Interviewer: The target is YjhB, a NUDIX-family ADP-ribose pyrophosphatase from Actinomycetes, possibly just one domain: MTRPRIRVAAYVIRHRAAPELLVFDHVGAPQAGTQVPAGGVQPGEDLEQAVLREVFEETGLRTVSVVEQIAAENKPHPDTRQPRRTTYFHLQAPATTADTWNHTVCGNGDDADLTFACHFQPLPLKQPLADDQDAWLGHIDSRWATTTDKRQQTAVPSDQEQKII

The starting binder is a nanobody, numbered sequentially along its chain: EVQLQASGGGLVQAGGSLRLSCAASRSISDFFFMGWYRQAPGKQRELVASIFSNGYTRYPDSVKGRFAISRDNAENTVYLQMNSLKPEDTAVYYCNTWDLKGNDFWGQGTQVTVSS

Computed backbone of the complex, before any changes:
Amino acid sequence: MTRPRIRVAAYVIRHRAAPELLVFDHVGAPQAGTQVPAGGVQPGEDLEQAVLREVFEETGLRTVSVVEQIAAENKPHPDTRQPRRTTYFHLQAPATTADTWNHTVCGNGDDADLTFACHFQPLPLKQPLADDQDAWLGHIDSRWATTTDKRQQTAVPSDQEQKII
Amino acid sequence: EVQLQASGGGLVQAGGSLRLSCAASRSISDFFFMGWYRQAPGKQRELVASIFSNGYTRYPDSVKGRFAISRDNAENTVYLQMNSLKPEDTAVYYCNTWDLKGNDFWGQGTQVTVSS
């Protein structure tokens, strides 16, 4: 019996003139697409510990805080078809966080020694992320939903936002 | 406030071993991350060993298999065992700890010199 690989993903958001999402590109491999920090949960590690560790290892950020768990998704790996369960978290970064930087991924994982070009993009995003990673942004704020959003429901239109959920 | 005291550096011949210590002024069980960085003259500071509060350890390829980080919560001390040392390991070594509340502490460095 194949158990799903347990993973976490991070929507790290800072607030300046607009809310902005931390993303990265692979230096030297643009075909990998723009992504958010994500990775496997280690034995004995709770999900909040894992998401904070993955943000640190993949971006170098230390001073982020977990706001809430927002969604969990069962979605097989697109190439290997291995079952995966990914939990998405809303994290907050200080407004003073750098706008862009390169970070060499630390540790022993599959991404070790890769360089990620980290930067913030305004919300709502103008383009989708790789591997449908933008699918759950609308759970934080409905105005951030993208065309990938898995929260496809008919909202009641109004001049002021309706709080249905 | 937390004080970190790094010690154990020195001069060693290539192939030798050293053990660095980082003693904290209070309990290290409060930290999410404890790690060792090094900086050689003219180079950027680099992370060479990390241990997380859950005991998970990480190393870059340049030191994997030669360096081992560990901790002793009773002694409030983090260790770096360095084996099979090479001249390119020559650097000032710094310990660093941080917690989930935004606190980030650095020790003063300890010099490691590896002669050929």

Where do they meet?

Designer: On a helical target surface that includes Leu52, Arg53, Phe56 and Glu57, and on nearby loops carrying Gln42, Arg62 and Cys106. Every structure and ranking here is a computed prediction, untested by experiment.

Interviewer: The first mutant pairs p.Ser53Thr in the binder's CDR2 with p.Asp104Glu in CDR3. Ser53 grazes target Gln49, and Asp104 forms a salt bridge with target Arg62. What happens?

Designer: It ranks far worse than the start, with no reliable binding pose. Threonine's branch or glutamate's extra length may fit poorly, but the two can't be separated.

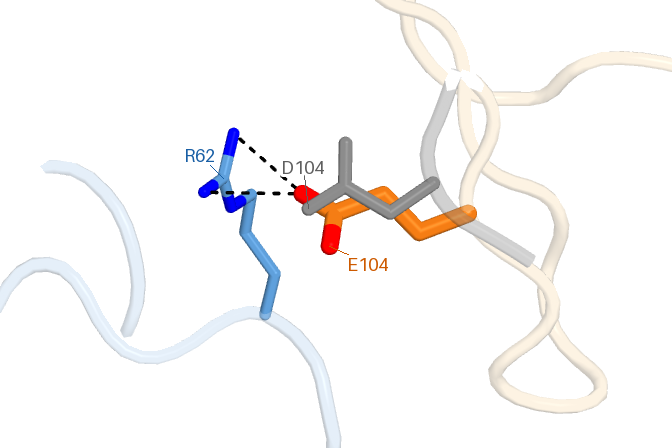
The p.Asp104Glu mutation beside target Arg62, with the old side chain gray, the new one orange and target residues blue. Here and below, any dashes link polar atoms that lie close in one sampled model; the text follows the consensus of the predictions, so the two can differ.

Interviewer: In CDR3, Leu100 rests against target Leu52. What about p.Leu100Phe?

Designer: That ranks far lower. Phenylalanine still meets Leu52, so the contacts don't explain the drop. A broad, rigid ring may be awkward here.

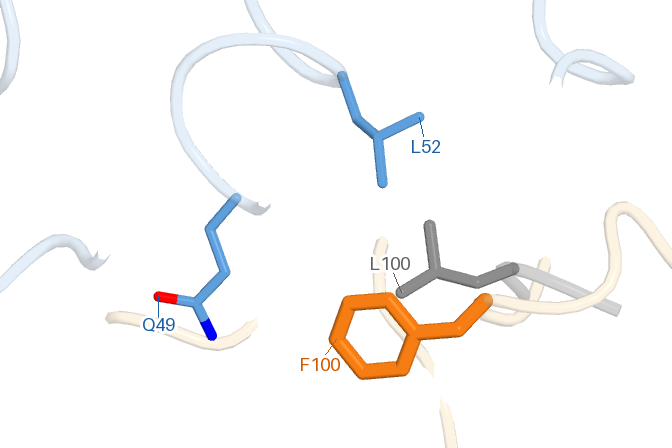
The p.Leu100Phe mutation with target Gln49 and Leu52.

Interviewer: Nearby, Trp98 lies against target Phe56 and Arg62. How does p.Trp98Gln fare?

Designer: Far worse, and its placement becomes uncertain. Tryptophan offers a wide face to both an aromatic ring and an arginine, which small, polar glutamine probably can't replace.

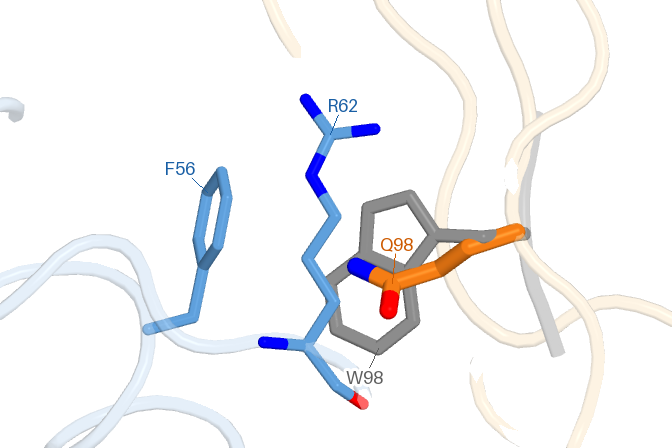
The p.Trp98Gln mutant laid onto the earlier pose, with target Phe56 and Arg62.

Interviewer: Take p.Phe52Met with p.Tyr56His, both in CDR2. Phe52 touches target Arg53 and Phe56, while Tyr56 touches target Gln42 and Arg53.

Designer: The pair ranks much lower, without a dependable pose. Changing both rings may weaken the packing around Arg53, though either mutation alone could be responsible.

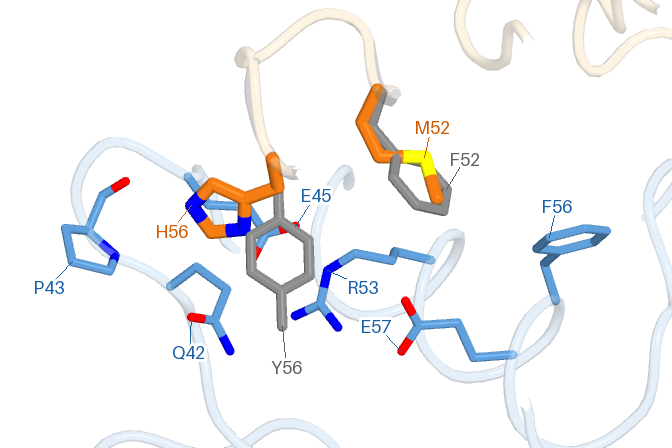
The p.Phe52Met and p.Tyr56His mutant laid onto the earlier pose, with target residues including Gln42, Arg53 and Phe56.

Interviewer: Arg58, in CDR2, makes a salt bridge with target Glu57 and sits near target Arg53. What does p.Arg58Phe do?

Designer: It ranks better and becomes the best design so far. Phenylalanine settles against target Cys106 and Gly107, and binder Tyr56 gains packing and hydrogen bonds with target Asn108. Binder Phe52 loses target Phe56, and binder Asn96 loses its hydrogen bond to target Arg62. Relieving repulsion from Arg53, along with the new loop contacts, plausibly outweighs the missing salt bridge.

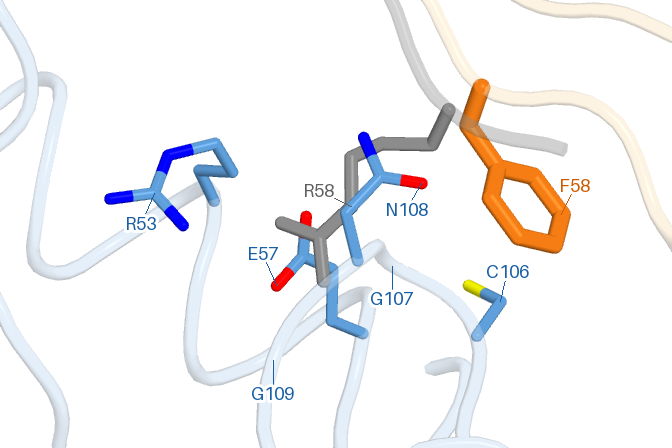
The p.Arg58Phe mutation with target Arg53, Glu57 and the loop from Cys106 to Gly109.

Interviewer: On that design, p.Trp98Phe puts another aromatic where tryptophan meets target Phe56 and Arg62.

Designer: This mutant ranks far lower and has no trustworthy pose. Since glutamine also fares badly, the position seems to need tryptophan's larger double ring, beyond mere aromatic character.

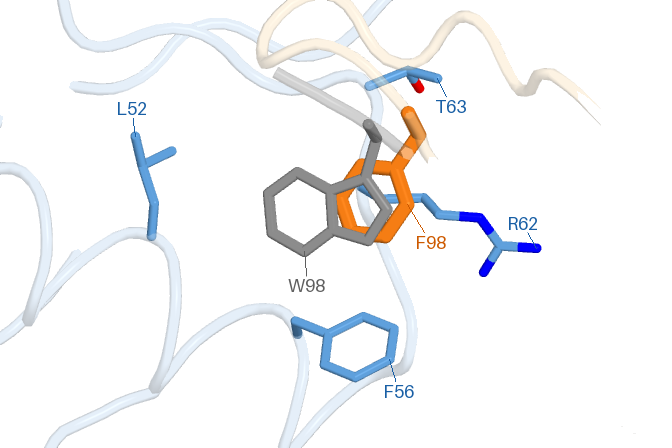
The p.Trp98Phe mutant laid onto the earlier pose, with target Leu52, Phe56, Arg62 and Thr63.

Interviewer: And p.Ser53Ile, where the serine only brushes target Gln49?

Designer: It ranks worse. Isoleucine hardly reaches Gln49 either. Binder Phe52 and Asn96 regain their lost contacts, and binder Asn54 touches target Glu45, so contacts don't account for the result. A branched hydrophobic side chain may suit this loop poorly.

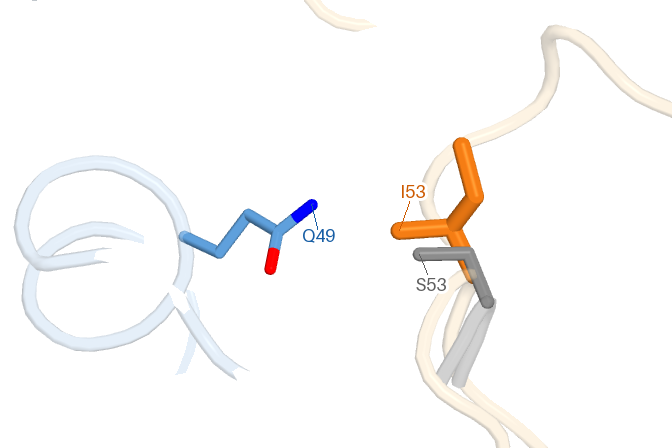
The p.Ser53Ile mutation beside target Gln49.

Interviewer: Next door, Asn54 hydrogen-bonds to the backbone of target Pro43 and lies against Gly44. How about p.Asn54Ser?

Designer: The mutant ranks higher and is carried forward. Serine sits against target Glu45 instead. Binder Phe52 recovers target Phe56, and binder Asn96 its bond to target Arg62, while binder Tyr56 and Asp104 lose some packing. Serine may let CDR2 settle more comfortably, although those recoveries also appear in the lower-ranking p.Ser53Ile mutant.

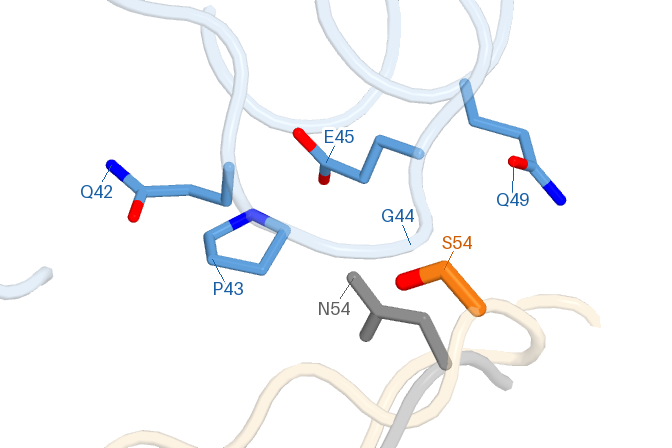
The p.Asn54Ser mutation with target residues including Pro43, Gly44 and Glu45.

Interviewer: Now p.Phe58Ser comes with p.Leu100Met. Phe58 contacts target Cys106 and Gly107, and Leu100 contacts target Leu52.

Designer: Together they rank better, giving a new best design so far. Ser58 keeps Gly107, Met100 keeps Leu52, and the binder's framework Leu47 regains contact with target Phe56 and Cys106. Serine may make room for Leu47, and flexible methionine may mould to Leu52, but neither can be credited alone.

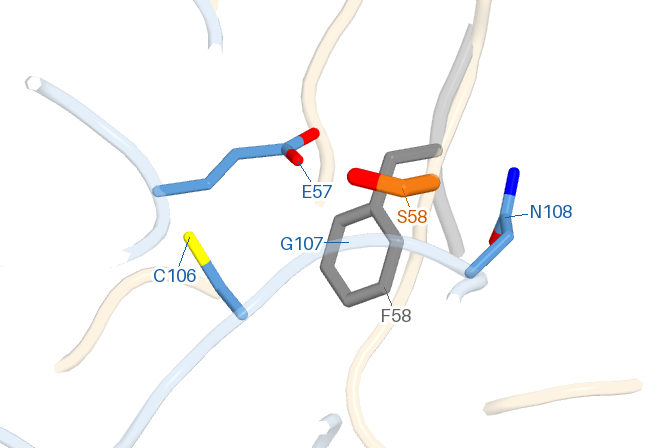
The p.Phe58Ser mutation with target Glu57, Cys106, Gly107 and Asn108.

Interviewer: Asp104 still has its salt bridge to target Arg62. Where does p.Asp104Tyr land?

Designer: It ranks lower. Tyrosine leans on Arg62 without pairing with its charge, binder Asn96 loses its bond there, and binder Phe52 slips off target Phe56. Having no acidic partner for the arginine is a likely cost.

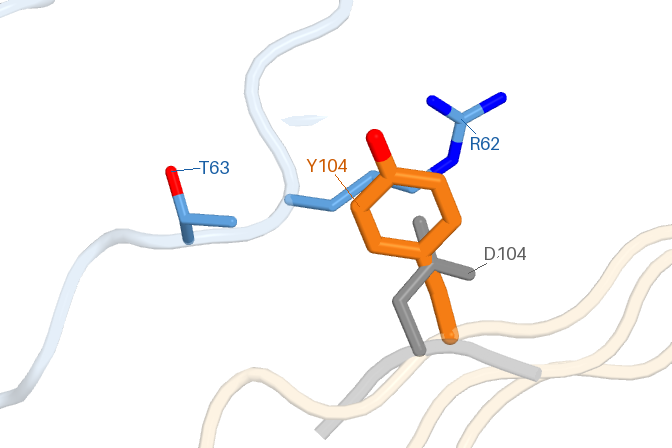
The p.Asp104Tyr mutation with target Arg62 and Thr63.

Interviewer: Ser54 sits against target Glu45. What comes of p.Ser54Tyr?

Designer: The ranking is about level, so serine stays. Tyrosine hydrogen-bonds to Glu45 and also reaches target Gln49. However, binder Phe32 loses target Arg53, binder Phe52 loses target Phe56, and framework Tyr37 drops its bond to target Arg62. Gains and losses appear to cancel.

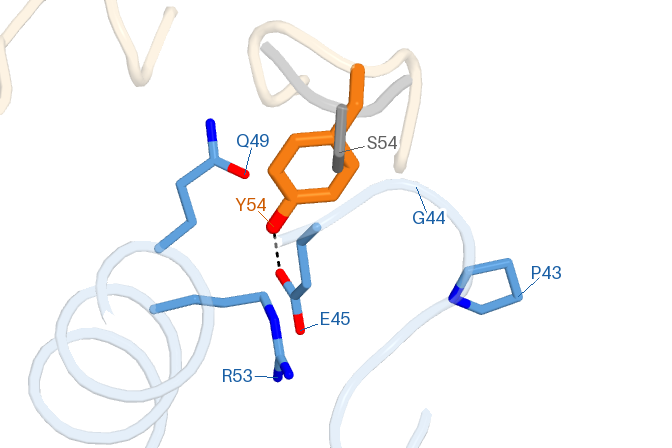
The p.Ser54Tyr mutation with target residues including Glu45, Gln49 and Arg53.

Interviewer: Consider p.Phe52Asp with p.Tyr59Ser in CDR2. Phe52 covers target Arg53 and Phe56, and Tyr59 skims target Asn108.

Designer: They rank far worse, with no convincing pose. I suspect the aspartate, which swaps a packing ring for a charge near target Phe56 and Glu57, but its effect isn't isolated.

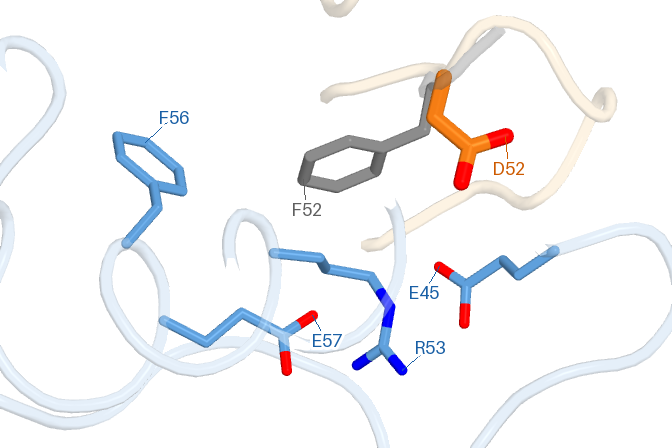
The p.Phe52Asp mutation laid onto the earlier pose, with target Glu45, Arg53, Phe56 and Glu57.

Interviewer: Ser58 touches target Gly107. How does p.Ser58Asn compare?

Designer: It ranks below the best design so far. Asparagine keeps Gly107 and adds a hydrogen bond to target Glu57, while binder Leu47 loses target Cys106. That packing may matter more than the bond. Size alone is an unlikely explanation, given how phenylalanine fares here.

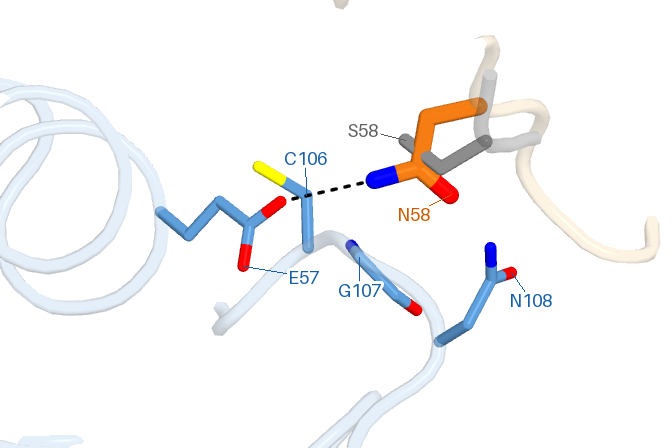
The p.Ser58Asn mutation with target Glu57, Cys106, Gly107 and Asn108.

Interviewer: In CDR3, Asn96 hydrogen-bonds to target Arg62, which Asp104 holds in a salt bridge. What about p.Asn96Asp with p.Asp104Gly?

Designer: The rank is essentially unchanged, and the pair isn't kept. Asp96 takes over the salt bridge, Gly104 scarcely meets Arg62, and binder Gly102 bonds to it through the backbone. Binder Tyr37 loses Arg62, and binder Phe52 loses target Phe56. The arginine seems to accept an acidic partner from either position.

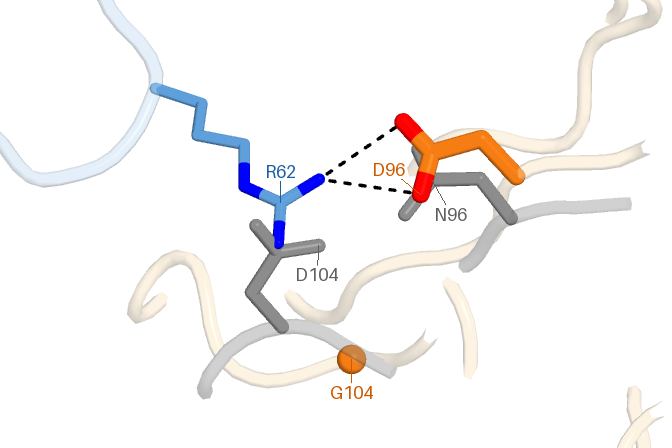
The p.Asn96Asp and p.Asp104Gly mutations around target Arg62.

Interviewer: In CDR1, Phe32 nestles against target Gln49, Leu52 and Arg53. What follows from p.Phe32Tyr?

Designer: A lower rank. Tyrosine touches Gln49 and hydrogen-bonds to its backbone, but leaves Leu52 and Arg53. Accommodating the hydroxyl probably shifts the ring away from more useful packing.

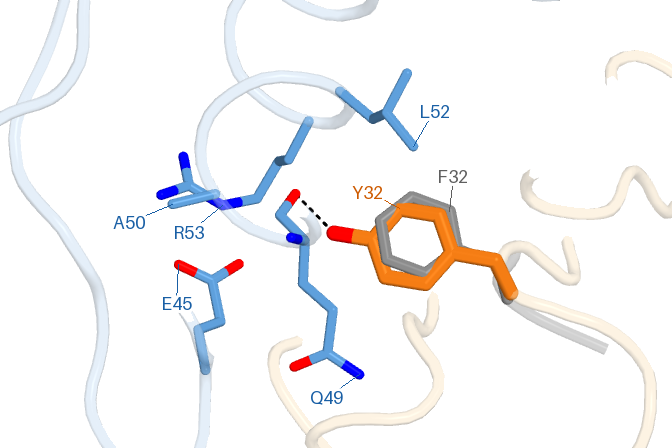
The p.Phe32Tyr mutation with target residues including Gln49, Leu52 and Arg53.

Interviewer: Tyr56 contacts target Gln42, Arg53 and Asn108, with hydrogen bonds to Glu57 and Asn108. And p.Tyr56Leu?

Designer: It ranks about the same, so tyrosine remains. Leucine keeps the packing on Gln42 and Arg53 without those bonds, and binder Tyr37 and Asn96 lose theirs to target Arg62. Packing may therefore be this position's main contribution.

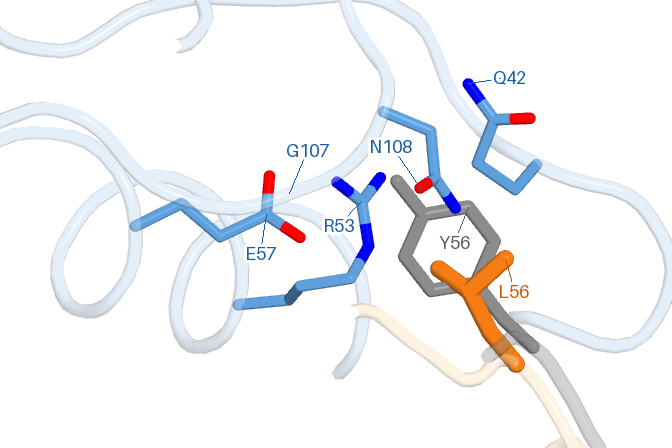
The p.Tyr56Leu mutation with target residues including Gln42, Arg53, Glu57 and Asn108.

Interviewer: Which design is best overall?

Designer: The one carrying p.Asn54Ser, p.Arg58Ser and p.Leu100Met relative to the start. It ranks far better than the starting nanobody and has a confidently predicted interface. Its sequence is: EVQLQASGGGLVQAGGSLRLSCAASRSISDFFFMGWYRQAPGKQRELVASIFSSGYTSYPDSVKGRFAISRDNAENTVYLQMNSLKPEDTAVYYCNTWDMKGNDFWGQGTQVTVSS

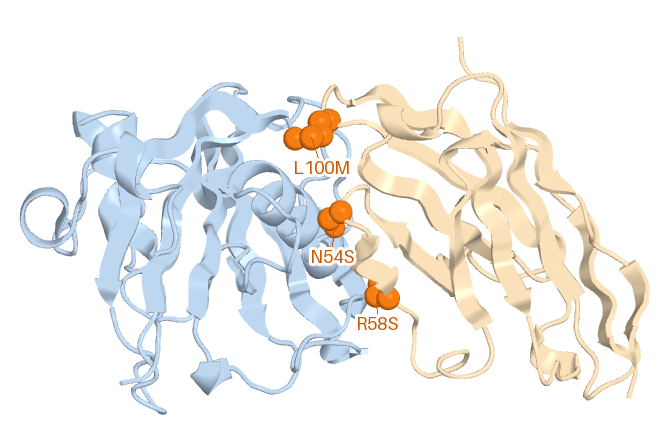
The final complex, with the target pale blue, the binder pale orange and side chains that differ from the start as orange spheres.

Interviewer: So what does this target want from a binder?

Designer: The predictions favor hydrophobic cover over target Leu52, Arg53 and Phe56. On the binder, that means tryptophan at 98, phenylalanine at 32 and probably at 52, with support from Phe33 and Leu47. Binder position 100 takes leucine or methionine, and 56 takes tyrosine or leucine. They also favor an acidic partner for target Arg62, from binder position 104 or 96. In CDR2, serine suits 53, 54 and 58, with tyrosine tolerated at 54.

They argue against shrinking binder Trp98, and against phenylalanine at 100, isoleucine at 53, and arginine or asparagine at 58. Above all, avoid trading packing for an extra hydrogen bond, an exchange that brings no predicted gain at binder position 32 or 58.